Our target is a polymerase nucleotidyl transferase domain-containing protein.

Here is its sequence: MKVDLTSLMAELKEGLQTLYGDRLKGLYLFGSYARHEADEESDVDVLVVLDRVDNYSQEIDRTGQMVSVLSLEHGVTISRVFATEQRWLEDQTMFFLNVREEAVPV

And here is the starting minibinder: MKKFEELSREERKKLFKKFPKIVEFFKKKGITDLTEDDMVDIAESYLDSPEFKELLKEILKSV

Here is the predicted structure of the unmutated complex.
């Protein structure tokens, strides 16, 4: 079954906006889906950019139910990575350089 | 067999240092050149990934 990426991303953004409000600074698709290299087993990799991330596990827990529902509805695994806006804009490590190059804004 | 979720942060850091396959998994996603703390955090993002789950199962069998 082929995932409807447009619908999935719209629903994910809506759910994150509800959870985070003004804290949500960006949402980006990266990884194999962004590179058009995905297959049926590929995760949907997303970067969730927030104003701050004091406890990474807390943000995983906070989004877990919403992401699980969407994953089940669309038949894919969604893997969400959190970063602060400061790191997204300024971090020069290879991860952030790579994501900024390939990422697709949602 | 001990589950990854039962490991402390320090145990997880040691696991990542010992098993380059974990680093390779993240490297394929462009997730590289991060601190050990960042790698532990980001690993939580992938606990539902079937590929990552299988990798962790293989690694934890060897411990």
């Amino acid at each position: 079954m082929k995932v409807d990426l447009t619908s999935l991303m719209a629903e994910l953004k809506e759910g994150l906006q509800t959870l985070y409000g003004d804290r949500l600074k960006g949402l980006y698709l990266f990884g194999s889906y962004a590179r058009h290299e995905a297959d049926e087993e590929s995760d949907v990799d997303v970067l969730v950019v927030l104003d701050r991330v004091d406890n990474y596990s807390q943000e995983i827990d906070r989004t877990g139910q919403m992401v699980s529902v969407l994953s089940l509805e669309h038949g894919v695994t969604i893997s969400r990575v959190f970063a602060t806006e400061q790191r997204w804009l300024e971090d020069q490590t290879m991860f952030f350089l790579n994501v900024r190059e390939e990422a697709v804004p949602v | 067999m001990k589950k990854f979720e039962e490991l402390s942060r320090e145990e997880r850091k040691k696991l990542f240092k010992k098993f380059p396959k974990i680093v390779e998994f993240f490297k394929k996603k462009g997730i590289t050149d991060l601190t050990e703390d960042d790698m532990v955090d980001i690993a939580e993002s992938y606990l539902d990934s079937p590929e990552f789950k299988e990798l962790l199962k293989e690694i934890l069998k060897s411990v």

Nothing here has been assayed: the structures and all effects on binding are a model's predictions.

The first mutant changes binder Thr32 to Lys and Asp33 to Pro. It is predicted to bind far less avidly than the starting design, which remains the current lead. In that design's loop, Thr32 grazes the target's Met94 and Phe95, and Asp33 rests against Met94. The mutant cannot be placed on the target with confidence. Proline restricts the backbone and may distort the loop, but we cannot separate its effect from the lysine's.

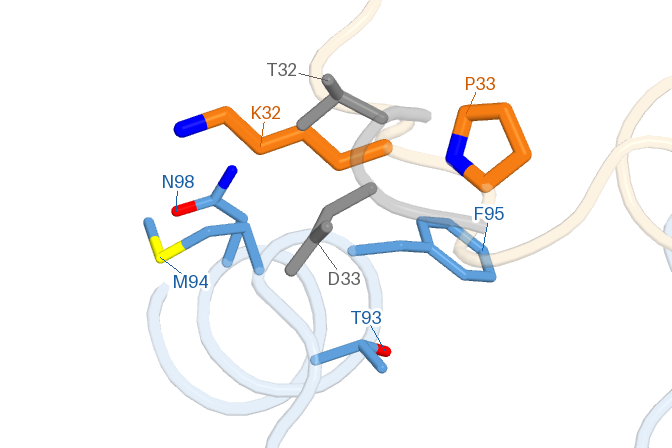
Thr32 to Lys and Asp33 to Pro, overlaid on the earlier pose, with old side chains gray, new ones orange, and target residues, including Met94 and Phe95, blue. The close-ups each come from a single predicted structure, whose polar contacts are dashed; a bond that most other predictions lack is treated as absent in the text.

Next we change Asp41 to Ala, Glu44 to Asp and Ser49 to Asp. The model predicts impaired binding, so we keep none of them. Ala41 still touches target Tyr56, and Asp44 retains the hydrogen bond to target Ser57. But where Ser49 hydrogen bonds to target Asp43, Asp49 puts one negative charge beside another, and binder Lys29 loses its salt bridge to target Asp45. Repulsion at this acidic patch is a plausible contributor.

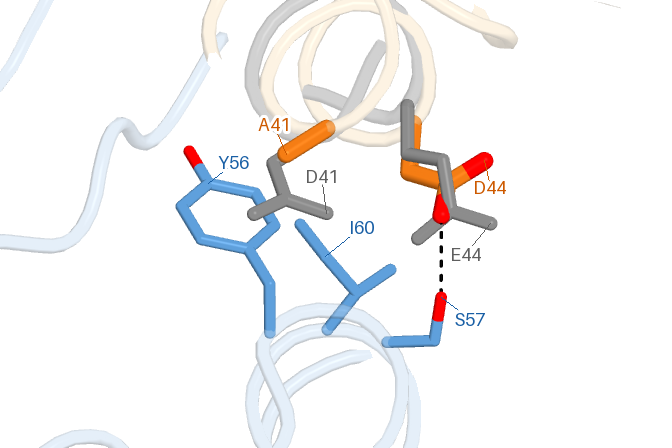
Glu44 to Asp and Asp41 to Ala, beside target Tyr56, Ser57 and Ile60.

For Ile42 to Trp with Ser45 to Val, the model expects binding to fall steeply, and the current lead stays. Ile42 sits against target Val81, as does Ser45, which also hydrogen bonds to the target's Tyr56 and Arg80 backbone. The mutant has no reliable pose. Tryptophan adds considerable bulk and valine has no hydroxyl, so either could spoil this close fit.

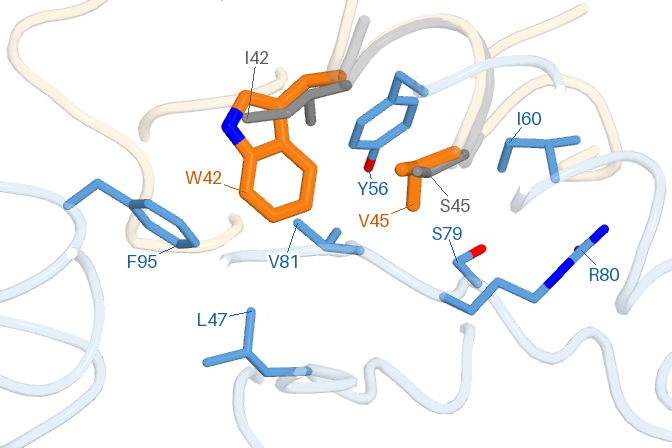
Ser45 to Val and Ile42 to Trp, superimposed on the earlier pose near target Tyr56, Arg80 and Val81.

Now take Lys29 to Asn and Tyr46 to Asp. The predicted grip loosens drastically, and we set the pair aside. Lys29 forms salt bridges with target Asp43 and Asp45, while Tyr46 hydrogen bonds to that same Asp45 and lies against target Ser79 and Val81. The model finds no convincing arrangement for the mutant, perhaps because an acidic surface now faces a carboxylate, with both the positive charge and the ring gone.

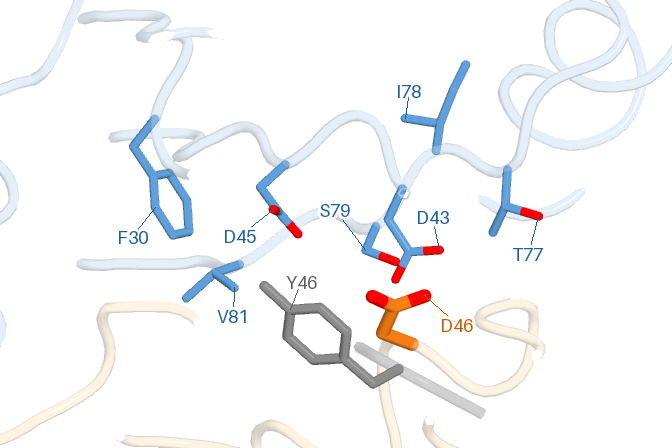
Tyr46 to Asp, laid onto the earlier pose among target Asp43, Asp45, Ser79 and Val81.

The mutant carrying Asp33 to Gly and Leu56 to Met is predicted to bind more avidly, and it becomes the current lead. Gly33 gives up the aspartate's packing against target Met94 and only skims the surface. Its neighbour Thr32, however, now settles against Met94 and makes a backbone-to-backbone hydrogen bond with target Phe95. Glycine's flexibility may let the loop seat better. Binder position 56 has no lasting target contact before or after, though an indirect contribution is possible.

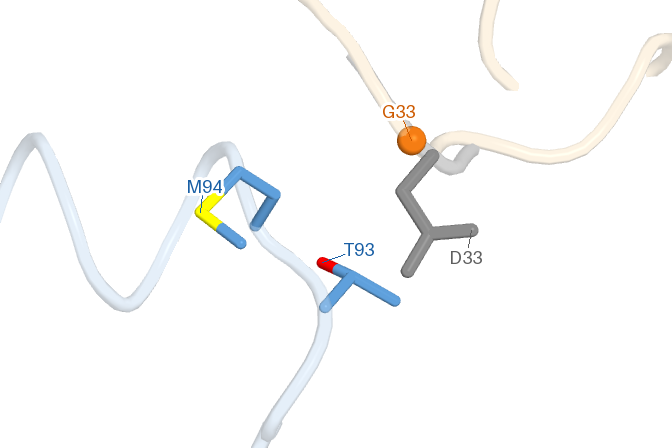
Asp33 to Gly, next to target Thr93 and Met94.

On that background we try Phe4 to Tyr, Ala43 to Ser and Glu51 to Lys. The prediction is improved binding, and all three are carried forward. Binder positions 4 and 43 make no consistent contact in either version. Neither does Glu51, but Lys51 reaches target Glu41. A positive side chain near an acidic loop is an appealing explanation, although this mutant does not isolate it.

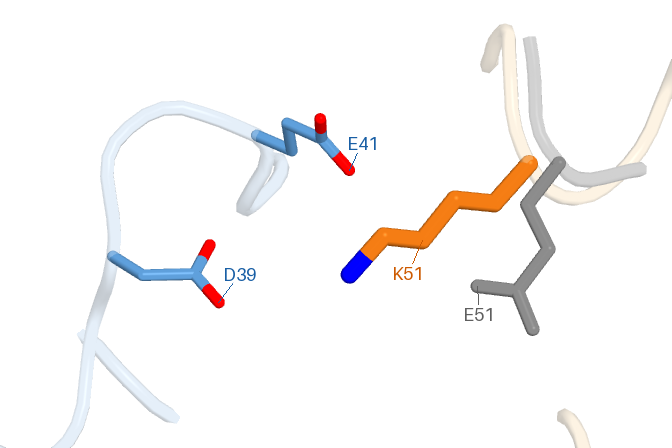
Glu51 to Lys, with target Asp39 and Glu41.

With Gly30 to Asn and Asp41 to Phe, binding is expected to fall sharply, so the current lead stands. Gly30 lightly touches target Phe95 and Asn98, whereas Asn30 leans on Asn98 and hydrogen bonds to it through its own backbone. Phe41 meets target Tyr56, just as the aspartate does. These contacts do not explain the loss.

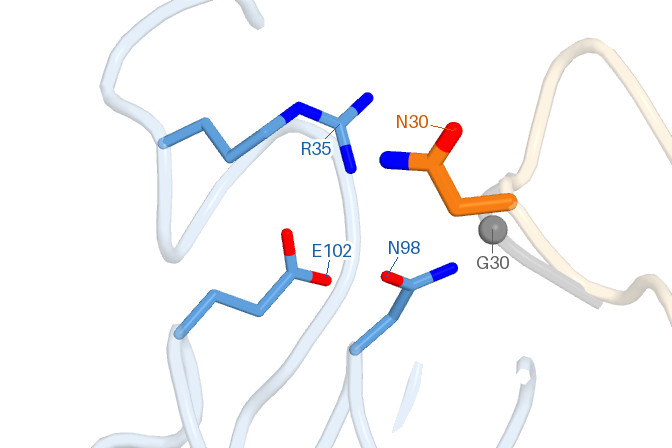
Gly30 to Asn, near target Arg35, Asn98 and Glu102.

What about Ser49 to Ala with Glu54 to Lys? The modelled grip neither tightens nor loosens appreciably, and we stay with the current lead. Ala49 trades the hydrogen bond to target Asp43 for simple contact, and binder position 54 remains off the interface. Elsewhere, the binder's Gly30 backbone gains a hydrogen bond to target Asn98 and its Lys51 gains a salt bridge to target Asp39, while its Pro50 leaves target Thr77. The gains and losses may cancel.

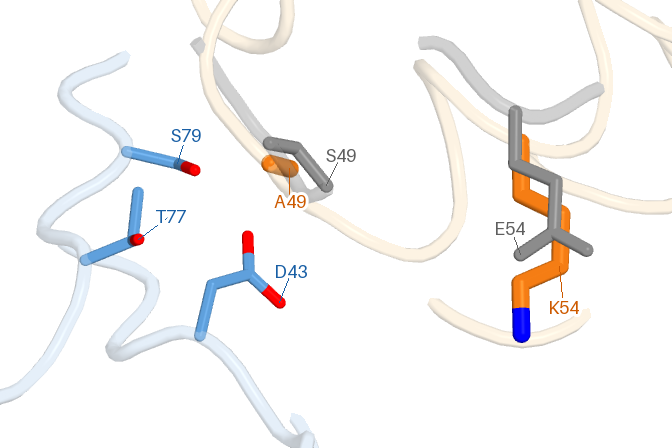
Ser49 to Ala and Glu54 to Lys, shown with target Asp43, Thr77 and Ser79.

A mutant combining Asp41 to Phe and Tyr46 to Thr is expected to bind much less avidly than the current lead, and we drop it. Asp41 normally rests on target Tyr56, and Tyr46 spans target Asp45, Ser79 and Val81. There is no trustworthy new pose to inspect. Threonine is probably too short to replace tyrosine, but Phe41 has appeared in a poor mutant already and may share the blame.

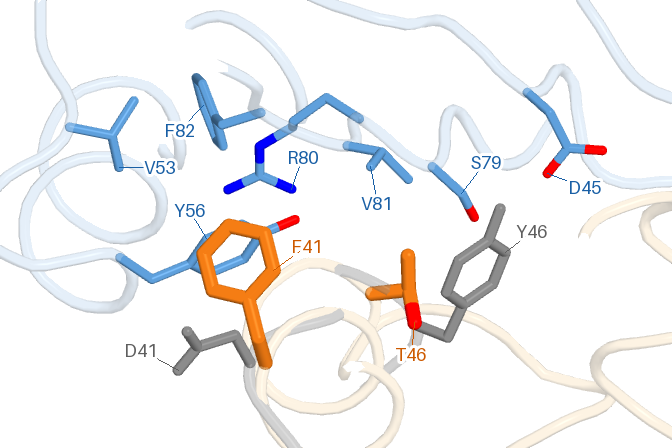
Asp41 to Phe and Tyr46 to Thr, overlaid on the earlier pose with target Asp45, Tyr56, Ser79 and Val81.

We move to Asp38 to Glu and Ser49 to Lys. The model reports severely impaired binding, and neither is kept. Glu38 preserves the salt bridge to target Arg87. Lys49 abandons the hydrogen bond to target Asp43 and reaches the target's Thr77, Ser79 and Ile78 backbone, bringing its charge close to Arg80. Although binder Glu44 picks up target Tyr56, binder Lys29, Ile31 and Thr32 all lose contacts. Position 49 seems to lie between opposite target charges, which could make a small neutral residue the best fit.

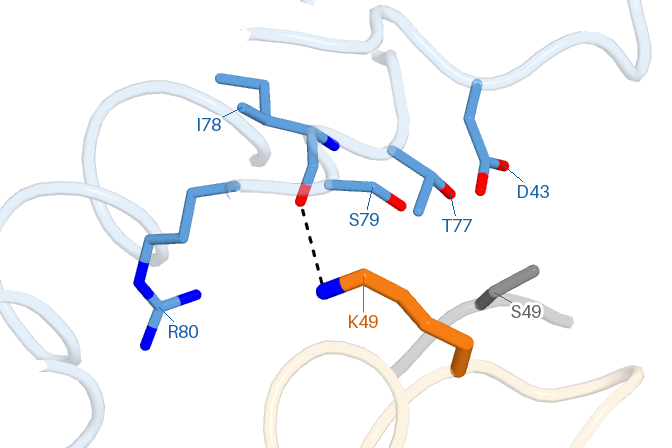
Ser49 to Lys, among target Asp43, Thr77, Ile78, Ser79 and Arg80.

For Asp38 to Gly and Asp41 to Glu, the model expects a large fall in binding, leaving the current lead in place. The original aspartates engage target Arg87 and Tyr56 respectively, and the mutant's placement is uncertain. Glycine cannot form the salt bridge and tends to destabilize helices, though the longer side chain at 41 could matter too.

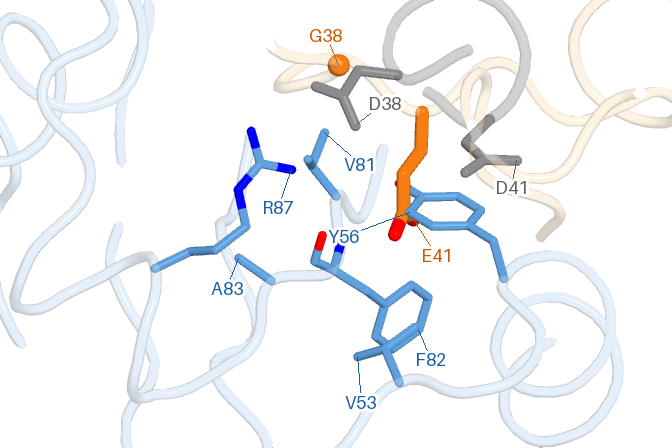
Asp41 to Glu and Asp38 to Gly, superimposed on the earlier pose beside target Tyr56 and Arg87.

Now we change Lys28 to Tyr, Gly30 to Leu and Lys51 to Asn. The computed grip loosens greatly, so all three are discarded. Leu30 makes fuller contact with target Asn98 than glycine does. But Tyr28 loses the backbone hydrogen bond to target Arg35, Asn51 scarcely reaches target Glu41, and binder Thr32 comes away from target Met94. Those scattered losses may together outweigh the gain.

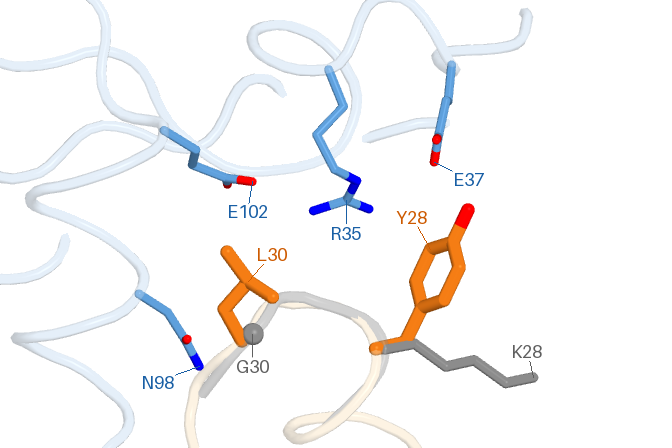
Gly30 to Leu and Lys28 to Tyr, with target Arg35, Glu37, Asn98 and Glu102.

The mutant with Val23 to Thr and Gly30 to Arg is predicted to bind more avidly, and it takes over as the current lead. Where glycine hardly meets the target, Arg30 lies along target Arg35 and Asn98, makes a backbone hydrogen bond to Asn98, and forms a salt bridge with target Glu102. Binder Glu44 also gains contact with target Ile60. Asparagine and leucine reach Asn98 too, so the salt bridge may be what sets arginine apart, despite the like charge of Arg35. Binder position 23 stays out of steady contact, but we cannot exclude its influence.

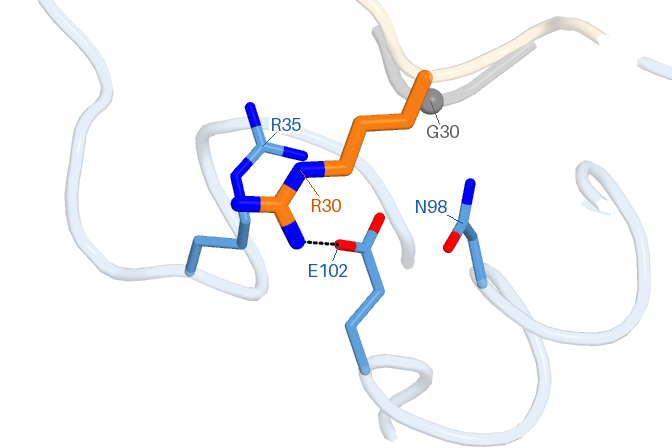
Gly30 to Arg, beside target Arg35, Asn98 and Glu102.

Next come Leu34 to Thr and Asp41 to Gln. Predicted binding is badly impaired, and the current lead is unchanged. Leu34 nestles against target Thr93, Phe95 and Phe96, and Asp41 against target Tyr56. Neither replacement holds a stable contact, the binder shifts, and its Thr32 and Glu44 lose packing as well. A small polar threonine is probably a poor substitute for leucine against aromatic rings, though Gln41 may contribute.

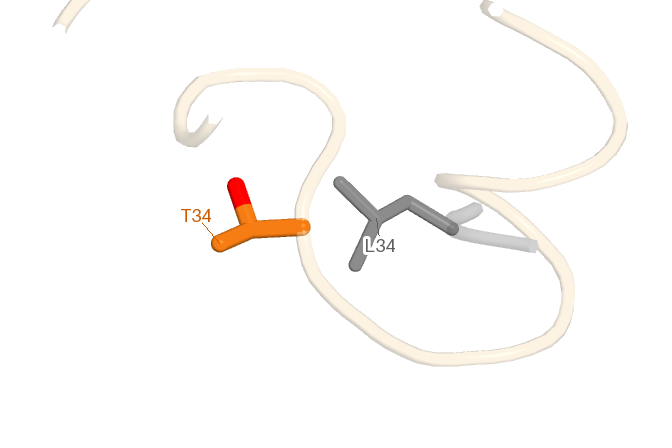
Leu34 to Thr, with the old binder laid onto the new pose.

For Asp41 to Thr, Ser45 to Leu and Asp48 to Asn, binding is expected to fall a long way, and we keep none. Asp41 contacts target Tyr56 and Asp48 only brushes target Thr77, while Ser45 makes its hydrogen bonds to target Tyr56 and Arg80. As with the mutant containing Val45, the model cannot settle on a pose. That suggests a need for serine's small hydroxyl side chain, although neither replacement is tested alone.

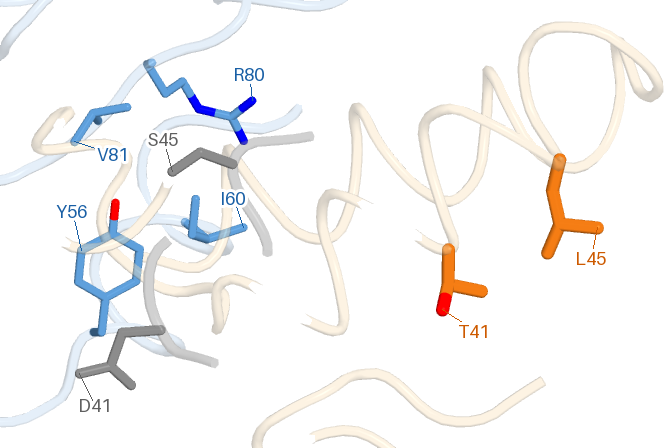
Ser45 to Leu and Asp41 to Thr, overlaid on the earlier pose near target Tyr56, Ile60, Arg80 and Val81.

With Pro20 to Asp and Arg30 to Gly, the predicted grip loosens dramatically, so the current lead stays. Glycine cannot supply the salt bridge to target Glu102, and no dependable pose emerges. Yet earlier leads dock with Gly30, so that loss is unlikely to be the whole story. Pro20 has no regular target contact, and its replacement might act through the binder's own structure.

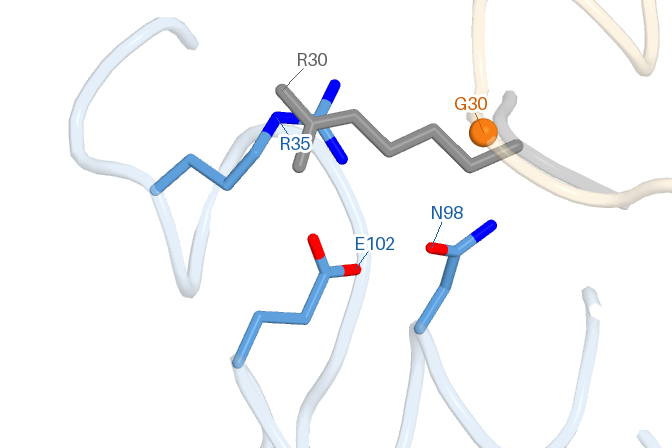
Arg30 to Gly, laid onto the earlier pose with target Arg35, Asn98 and Glu102.

Consider Lys29 to Arg with Gly33 to Gln. This mutant is expected to bind far less avidly than the current lead, and it is not retained. Arg29 keeps the charge but loses lysine's salt bridges to target Asp43 and Asp45. Gln33 rests on target Met94, while binder Ile31, Thr32 and Leu34 lose their packing against target Phe30, Met94 and Thr93 respectively. Arginine's shape may fit poorly, glutamine may unseat the loop, or both.

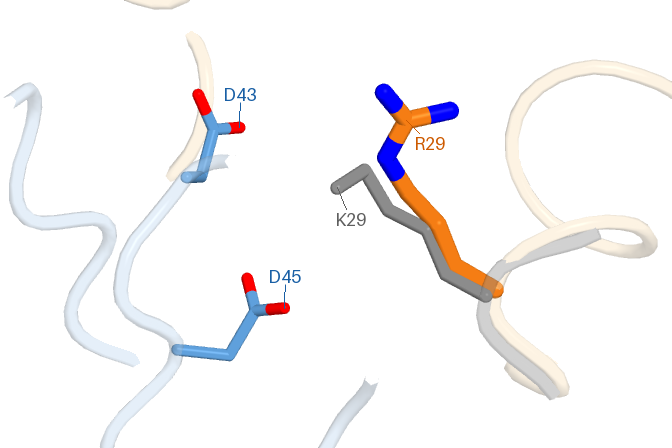
Lys29 to Arg, beside target Asp43 and Asp45.

The best design therefore carries Phe4 to Tyr, Val23 to Thr, Gly30 to Arg, Asp33 to Gly, Ala43 to Ser, Glu51 to Lys and Leu56 to Met. It is predicted to bind far better than the start, with a confidently modelled interface.

Here is its sequence: MKKYEELSREERKKLFKKFPKITEFFKKKRITGLTEDDMVDISESYLDSPKFKELMKEILKSV

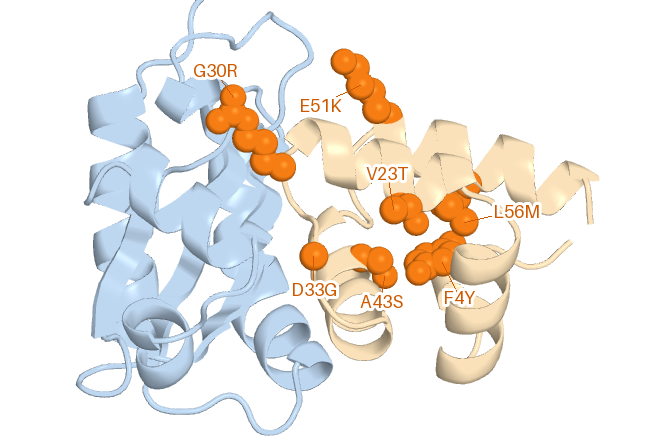
The whole final complex, with the target pale blue, the binder pale orange, and side chains that differ from the start as orange spheres.

So what does this target want? The predictions favor well-placed positive charges on the binder: Lys29 for target Asp43 and Asp45, Arg30 for target Glu102, and Lys51, which forms a salt bridge with target Glu41 in the final complex. In the binder's loop they favor hydrophobic Ile31 and Leu34 against the target's phenylalanines, with a flexible Gly33 and the Thr32 backbone bonded to target Phe95.

Along the binder's third helix, they favor an acid at 38 for target Arg87, Asp41 against target Tyr56, Ile42 against target Val81, and Glu44 for target Ser57. A small hydrogen-bonding Ser45 and an aromatic Tyr46 complete that face, followed by a small neutral residue at 49 and Pro50 against target Thr77.

Because the mutations come in groups, the warnings are inferences. The predictions argue against either charge at binder position 49, bulkier residues at 42 and 45, short polar ones at 34 and 46, proline at 33, and replacing Lys29 or Asp41, even with a residue of the same charge.